# Nanobody swaps against a pyridoxamine 5'-phosphate oxidase putative domain-containing protein

Target sequence (possibly one domain of the protein): MEEINLKNLVKEIVEKATALKNKYTDEKHAPVNYACVFSQNDEEFNILSASAKQIGDVIKETPTGPLFHILPLDTVSGQLKLLKIRQADKTRPERGDADFTVDAYQDFKKKHISQDIFKLIKKDDFEMIELMESGYDVRAYFSNPPLDKQLNIN

Starting nanobody (both chains are numbered sequentially as shown): EVQLVESGGGLVQPGGSLTLSCAASGFTVSDYDMAWYRQAPGKKRELVAGILSSGTTRYMDSVKGRFTISRDNAKNSVYLQMNSLRAEDTAVYYCARDDDLYDDTEDTFHWGQGTLVTVSS

In silico complex, binder last:
Amino acid sequence: MEEINLKNLVKEIVEKATALKNKYTDEKHAPVNYACVFSQNDEEFNILSASAKQIGDVIKETPTGPLFHILPLDTVSGQLKLLKIRQADKTRPERGDADFTVDAYQDFKKKHISQDIFKLIKKDDFEMIELMESGYDVRAYFSNPPLDKQLNIN
Amino acid sequence: EVQLVESGGGLVQPGGSLTLSCAASGFTVSDYDMAWYRQAPGKKRELVAGILSSGTTRYMDSVKGRFTISRDNAKNSVYLQMNSLRAEDTAVYYCARDDDLYDDTEDTFHWGQGTLVTVSS
Repeated sequence: MEEINLKNLVKEIVEKATALKNKYTDEKHAPVNYACVFSQNDEEFNILSASAKQIGDVIKETPTGPLFHILPLDTVSGQLKLLKIRQADKTRPERGDADFTVDAYQDFKKKHISQDIFKLIKKDDFEMIELMESGYDVRAYFSNPPLDKQLNIN
Repeated sequence: EVQLVESGGGLVQPGGSLTLSCAASGFTVSDYDMAWYRQAPGKKRELVAGILSSGTTRYMDSVKGRFTISRDNAKNSVYLQMNSLRAEDTAVYYCARDDDLYDDTEDTFHWGQGTLVTVSS
């Protein structure tokens, strides 16, 4: 079994998600506010979760995995402080995702939501736009309100 | 319309067992991530156990080894087998459906009225 470096994996996920964002939007400077690692099996989930406990604290438990508030981790799109380790899911073959803060969210939504590569996802108390390209190793999200604000306000 | 109906709560002595049931309608349980939450008096609602659409289960440390989540796709139902119950397990237990698209918060759209479990000598 290969040794997994959580910090390097997270930086790579954010880097790829930033590249996906920059390919399809003009939001070149939108900062990352959240990232998620998609565990590929139960053993990896346990290893990654244990590694995440070394760099942060669990602030929320969800059915799909723990959400961590971590020590700031430098990425190509700014410092990351929120990290989720997602349990293995065969319908999610990607390595992970990242969420980016857009200042003019309603204008961003209007510009992109009619395009097939973007999908609106509505929740009870927020919404997000999913950017996903078939065969790409990560997903990009644009939550409104941004996830870090949701968690700080609550 | 999505509905979740919990049952099986009751009064039980420490060390006892209960089986909670969650009957679902309006959707197929095996297509979604399902979970049990609980809320003790004066506390926030907390995750107890989850079962993903893939069948993978997850348990909080406080219940691991004592509780088992399962589902019966033929009955469109989710269960929580609770063994070795303790006073701190006293709570209202809620069944929940989680959205399997993106989960960055508690992203359950529906849960029922709950079922009370009281563990008391």

All structures and binding outcomes here are computed predictions, not laboratory measurements.

## 1. Y102→S

What happens when serine replaces the binder's CDR3 residue Y102, which rests against target Y34, D97, M128 and Y141 and hydrogen-bonds to target D99?

Predicted binding is about the same, so the starting design remains the current lead. The pose shifts: S102 meets target I121 and hydrogen-bonds to K123, while binder D103 gains a salt bridge with target R86 but approaches the like-charged D97. The new contacts may offset the lost ones.

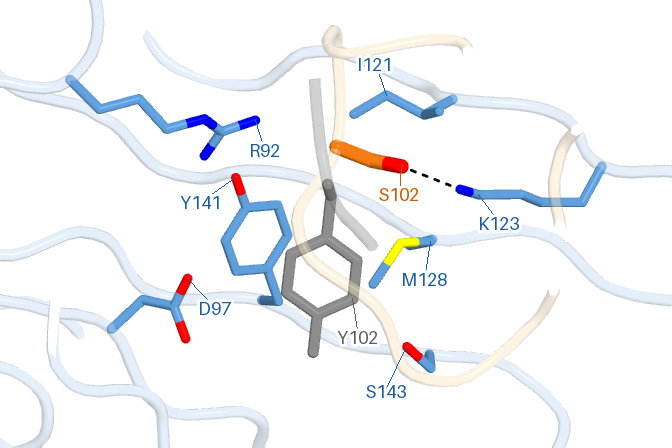
Y102→S, with the old side chain gray, the new one orange and target residues, including I121, K123 and M128, blue. Throughout, dashed lines are the polar contacts of just the one model drawn; the description keeps to bonds found in a majority of the models.

## 2. R58→S + D100→L

In CDR2, R58 forms a salt bridge with target E61, hydrogen-bonds to the T62 backbone and touches G65 and Q87. What if it becomes serine while CDR3's D100, which has no steady partner, becomes leucine?

The predicted loss is large, and the mutant cannot be placed reliably. Serine lacks arginine's reach and charge, a likely cause, though D100→L may contribute.

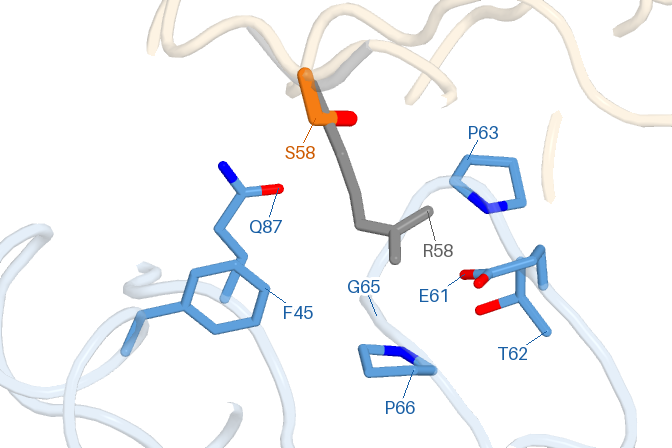
R58→S laid onto the earlier pose, near target E61, T62 and Q87.

## 3. R58→Y + L101→P

How does tyrosine fare at that position facing target E61, paired with proline at CDR3's L101, whose backbone hydrogen-bonds to target R92?

This mutant is a far poorer predicted binder, with no dependable placement. Tyrosine cannot keep the salt bridge, and proline restricts the backbone, so either swap could be responsible.

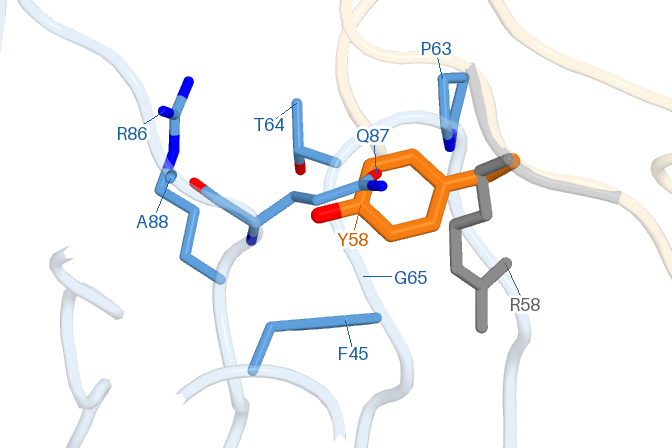
R58→Y laid onto the earlier pose, near target G65, R86 and Q87.

## 4. D100→Q

Does trading the binder's unpartnered D100 for a neutral glutamine matter?

The prediction hardly moves, and the swap is not kept. Q100 reaches target F126, but that contact apparently adds little.

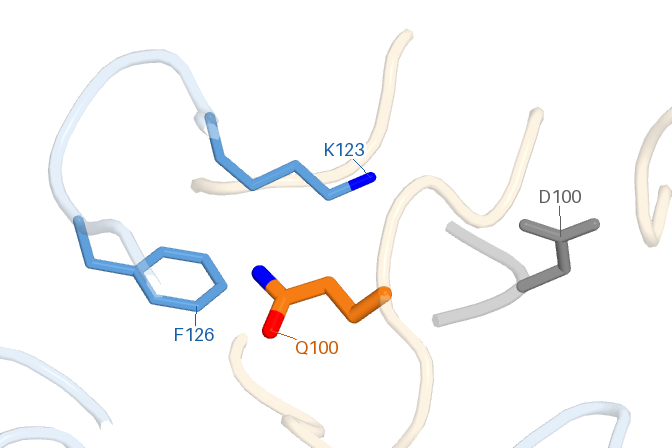
D100→Q beside target K123 and F126, with the old binder laid onto the new pose.

## 5. Y102→F

Binder Y102 hydrogen-bonds to target D99; what follows from removing its hydroxyl?

The mutant is roughly level with the current lead, which stays. F102 loses that bond but lies against target Y34, M128 and L147, and this nonpolar contact may compensate.

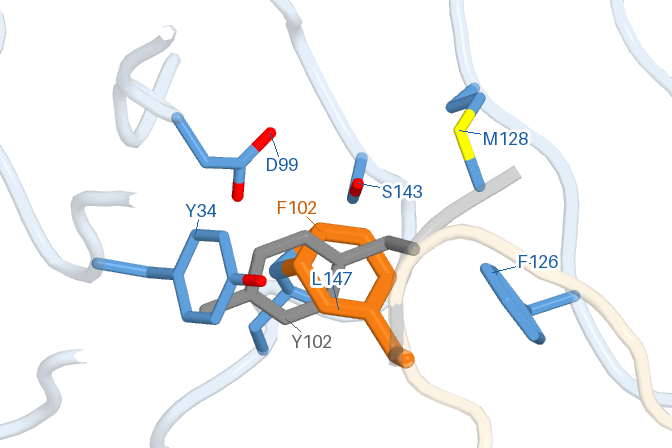
Y102→F among target Y34, D99, M128 and L147, with the old binder laid onto the new pose.

## 6. T56→H + D100→Q

What if D100→Q is joined by histidine at CDR2's T56, which only grazes target Q87 and A88?

The result is a predicted loss, and the binding position becomes uncertain. Since D100→Q alone changes little, suspicion falls on histidine, whose ring may be too bulky here.

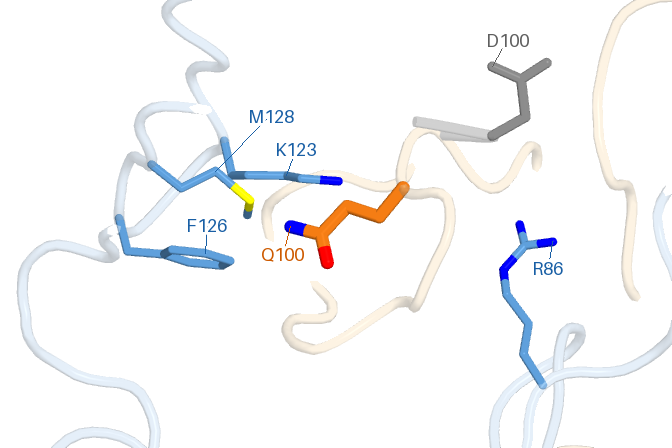
D100→Q laid onto the earlier pose, near target K123, F126 and M128.

## 7. D107→K

What does reversing the charge do at CDR3's D107, which makes no consistent target contact?

It gives a predicted gain, and this mutant becomes the current lead. K107 forms a salt bridge with target D125. A long, positive side chain probably suits this acidic loop residue, which aspartate would tend to repel.

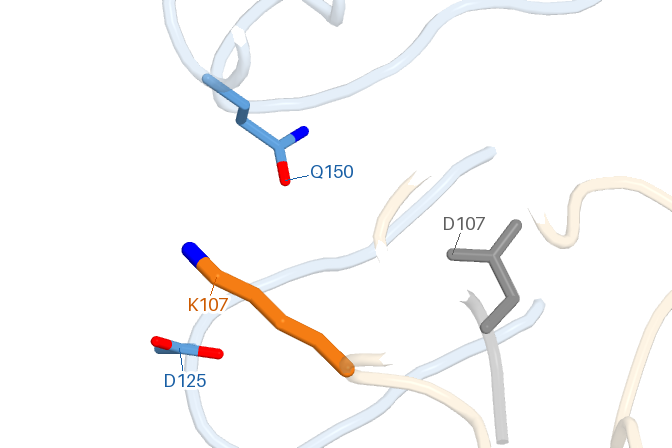
D107→K with target D125 and Q150, the old binder laid onto the new pose.

## 8. L101→Y + F109→W

In the current lead's CDR3, L101 brushes target R92, E130 and Y141, and F109 rests on target P63. How do larger aromatic side chains fare?

They make a poorer predicted binder. Y101 still makes only glancing contact, W109 stays on target P63, and binder Y102 loses target M128. The added bulk may disturb the loop without gaining useful contact.

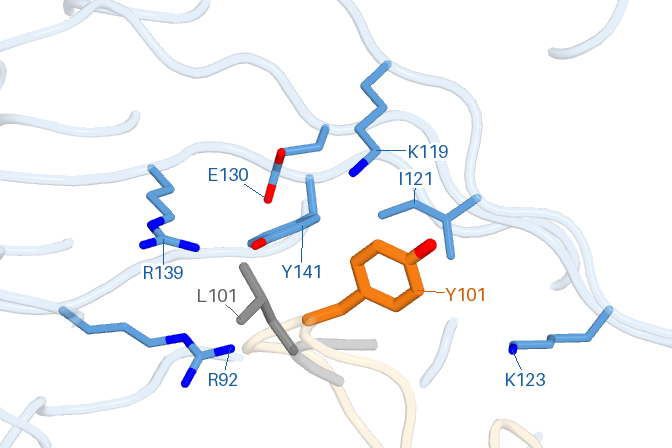
L101→Y near target R92, E130 and Y141.

## 9. D104→Q + E106→Q

CDR3's D104 hydrogen-bonds to target Y34, touches L67 and forms a salt bridge with K84, while binder E106 skims target K60. What if both acids become glutamine?

A predicted loss follows. Q104 has no steady partner, Q106 still skims target K60, and binder D99 and T108 lose contacts around target K123. The missing salt bridges plausibly matter, although neither swap is tested alone.

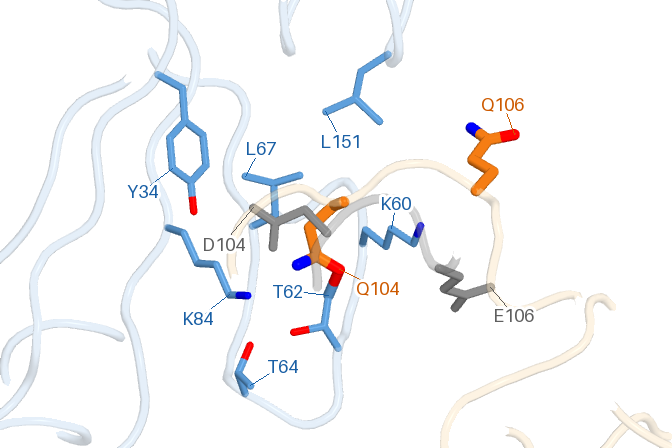
D104→Q + E106→Q with target Y34, K60, L67 and K84.

## 10. R58→M + K107→Q

What comes of neutralizing binder R58 and K107, the salt-bridge partners of target E61 and D125 respectively?

The mutant is a much poorer predicted binder and has no trustworthy pose. Both replacements remain fairly long, suggesting that length cannot stand in for charge at one or both positions.

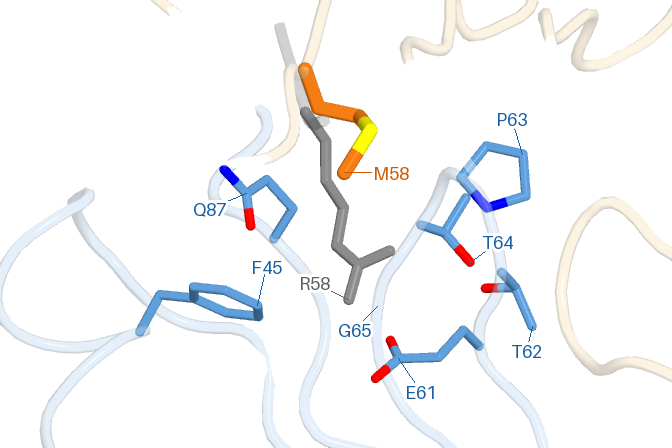
R58→M near target E61, T62 and Q87.

## 11. D99→Y

The binder's own D99, in CDR3, forms a salt bridge with target K123. How does tyrosine compare?

It brings a large predicted loss. Y99 touches target K123 and hydrogen-bonds to D124, but the pose shifts and binder F109 leaves target P63. The charge pair probably helps hold CDR3 in place.

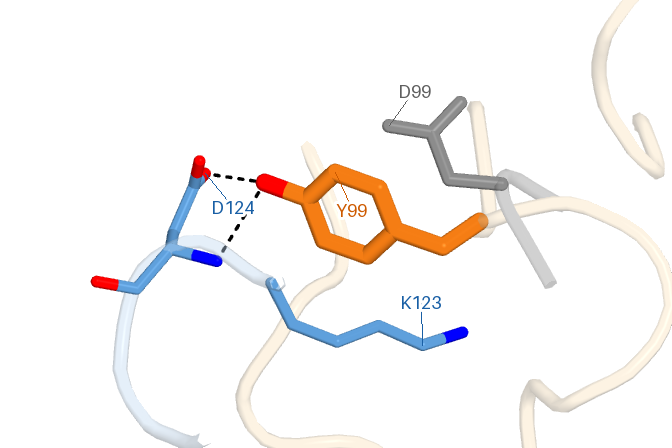
D99→Y beside target K123 and D124.

## 12. D100→L + Y102→W

Binder D100 now grazes target K123 and M128, while Y102 sits among target Y34, F126, M128 and L147 and hydrogen-bonds to target D99. What if both become larger and more hydrophobic?

Predicted binding is poorer. L100 reaches target I121 and W102 reaches target L151, but the ring loses target Y34 and D99, and binder F109 loses target P63. Tryptophan may fit awkwardly, though its effect cannot be separated from leucine's.

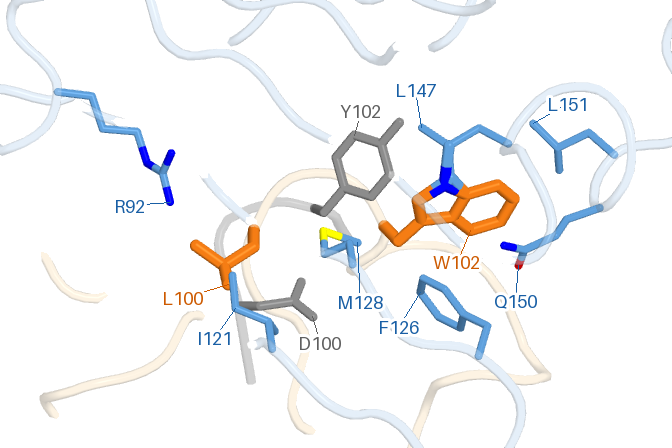
D100→L + Y102→W with target I121, F126, M128, L147 and L151.

## 13. G50→V + L52→T

In CDR2, G50 lightly contacts target P63 and L52 leans on target T64. What do two beta-branched residues do here?

They produce a large predicted loss, leaving no reliable pose to inspect. Valine may crowd the target loop, or threonine may fail to replace leucine's nonpolar contact.

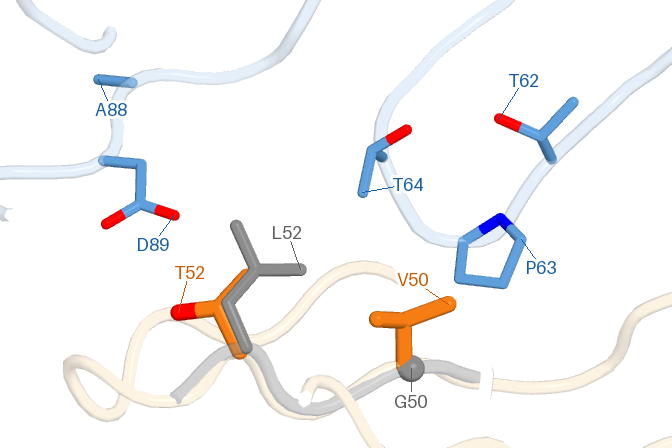
G50→V + L52→T laid onto the earlier pose, near target P63 and T64.

## 14. D33→T + Y102→H

CDR1's D33 now only brushes target T64 and R86. What if it becomes threonine while histidine replaces binder Y102, the partner of target D99?

This is a better predicted binder, and both swaps join D107→K in the current lead. T33 settles against target P63 and T64. H102 keeps contact with target Y34, M128 and L147 and hydrogen-bonds to both target D97 and D99, although binder T57 loses its backbone bond to target Q87. A compact polar ring may suit this partly acidic site, and threonine's methyl may suit the proline, but neither swap can be credited alone.

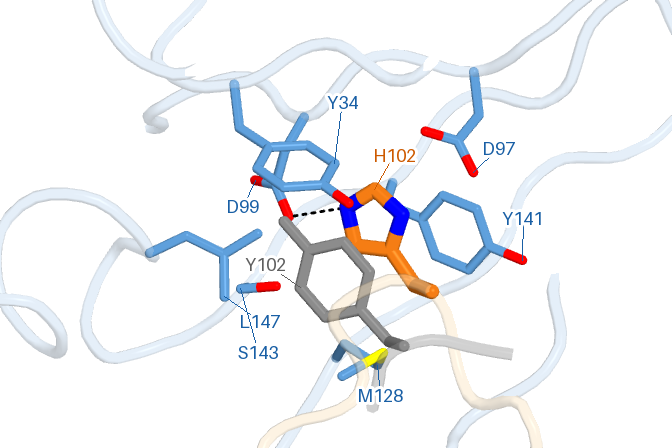
Y102→H among target Y34, D97, D99, M128 and Y141.

## 15. D98→S + D103→V

In the current lead's CDR3, D98 skims target P63 and T64, and D103 has no steady partner. What does replacing both acids do?

The pair yields a predicted gain and is carried forward. S98 makes no lasting contact, while V103 nestles against target Y34 and L147 and forms a backbone hydrogen bond with K84. Binder D104 also gains contact with target T64. Valine likely suits this nonpolar patch, though shedding charge at 98 may also help.

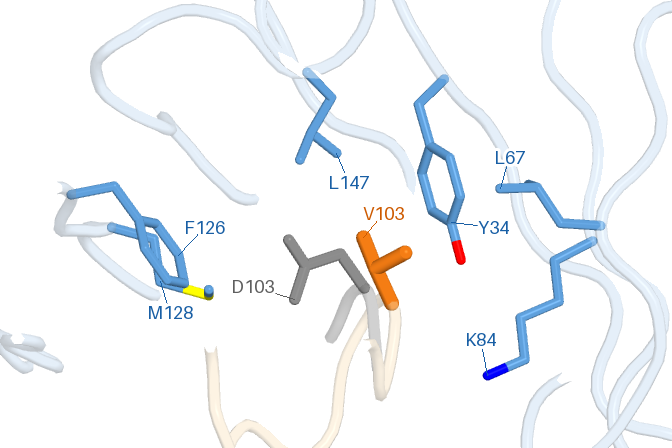
D103→V with target Y34, K84 and L147.

## What does this target want from a binder?

The best design overall, a far better predicted binder than the start, carries D33→T + D98→S + Y102→H + D103→V + D107→K: EVQLVESGGGLVQPGGSLTLSCAASGFTVSDYTMAWYRQAPGKKRELVAGILSSGTTRYMDSVKGRFTISRDNAKNSVYLQMNSLRAEDTAVYYCARSDDLHVDTEKTFHWGQGTLVTVSS

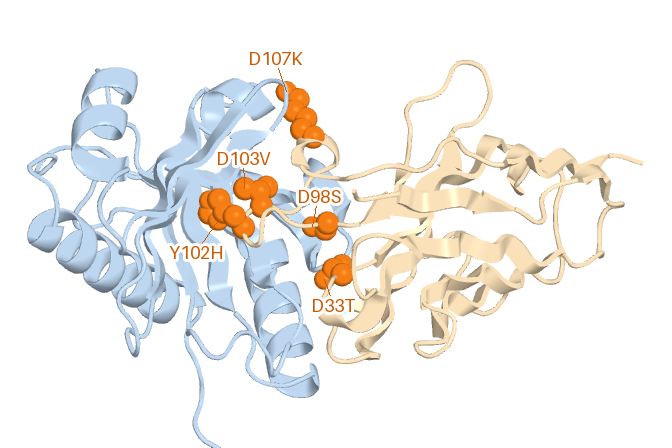
The final complex, with the target pale blue, the binder pale orange and side chains that differ from the start as orange spheres.

In this confidently modelled interface, binder T33, A35, L47, L52, R58, M60 and F109 surround target residues E61 to G65. There the predictions favor arginine at 58, threonine at 33, and keeping G50 and L52, although all these preferences come from paired swaps.

In CDR3, they favor an acid at 99 facing target K123, valine at 103 against target Y34 and L147, and keeping D104. Position 102 tolerates serine or phenylalanine, but the best combination puts histidine beside target D97 and D99. Lysine is favored at 107, though its salt bridge is not among the final model's contacts.

The predictions argue against removing charges that have steady partners, and against the tested combinations that add bulk at binder positions 50, 56, 101, 102 or 109.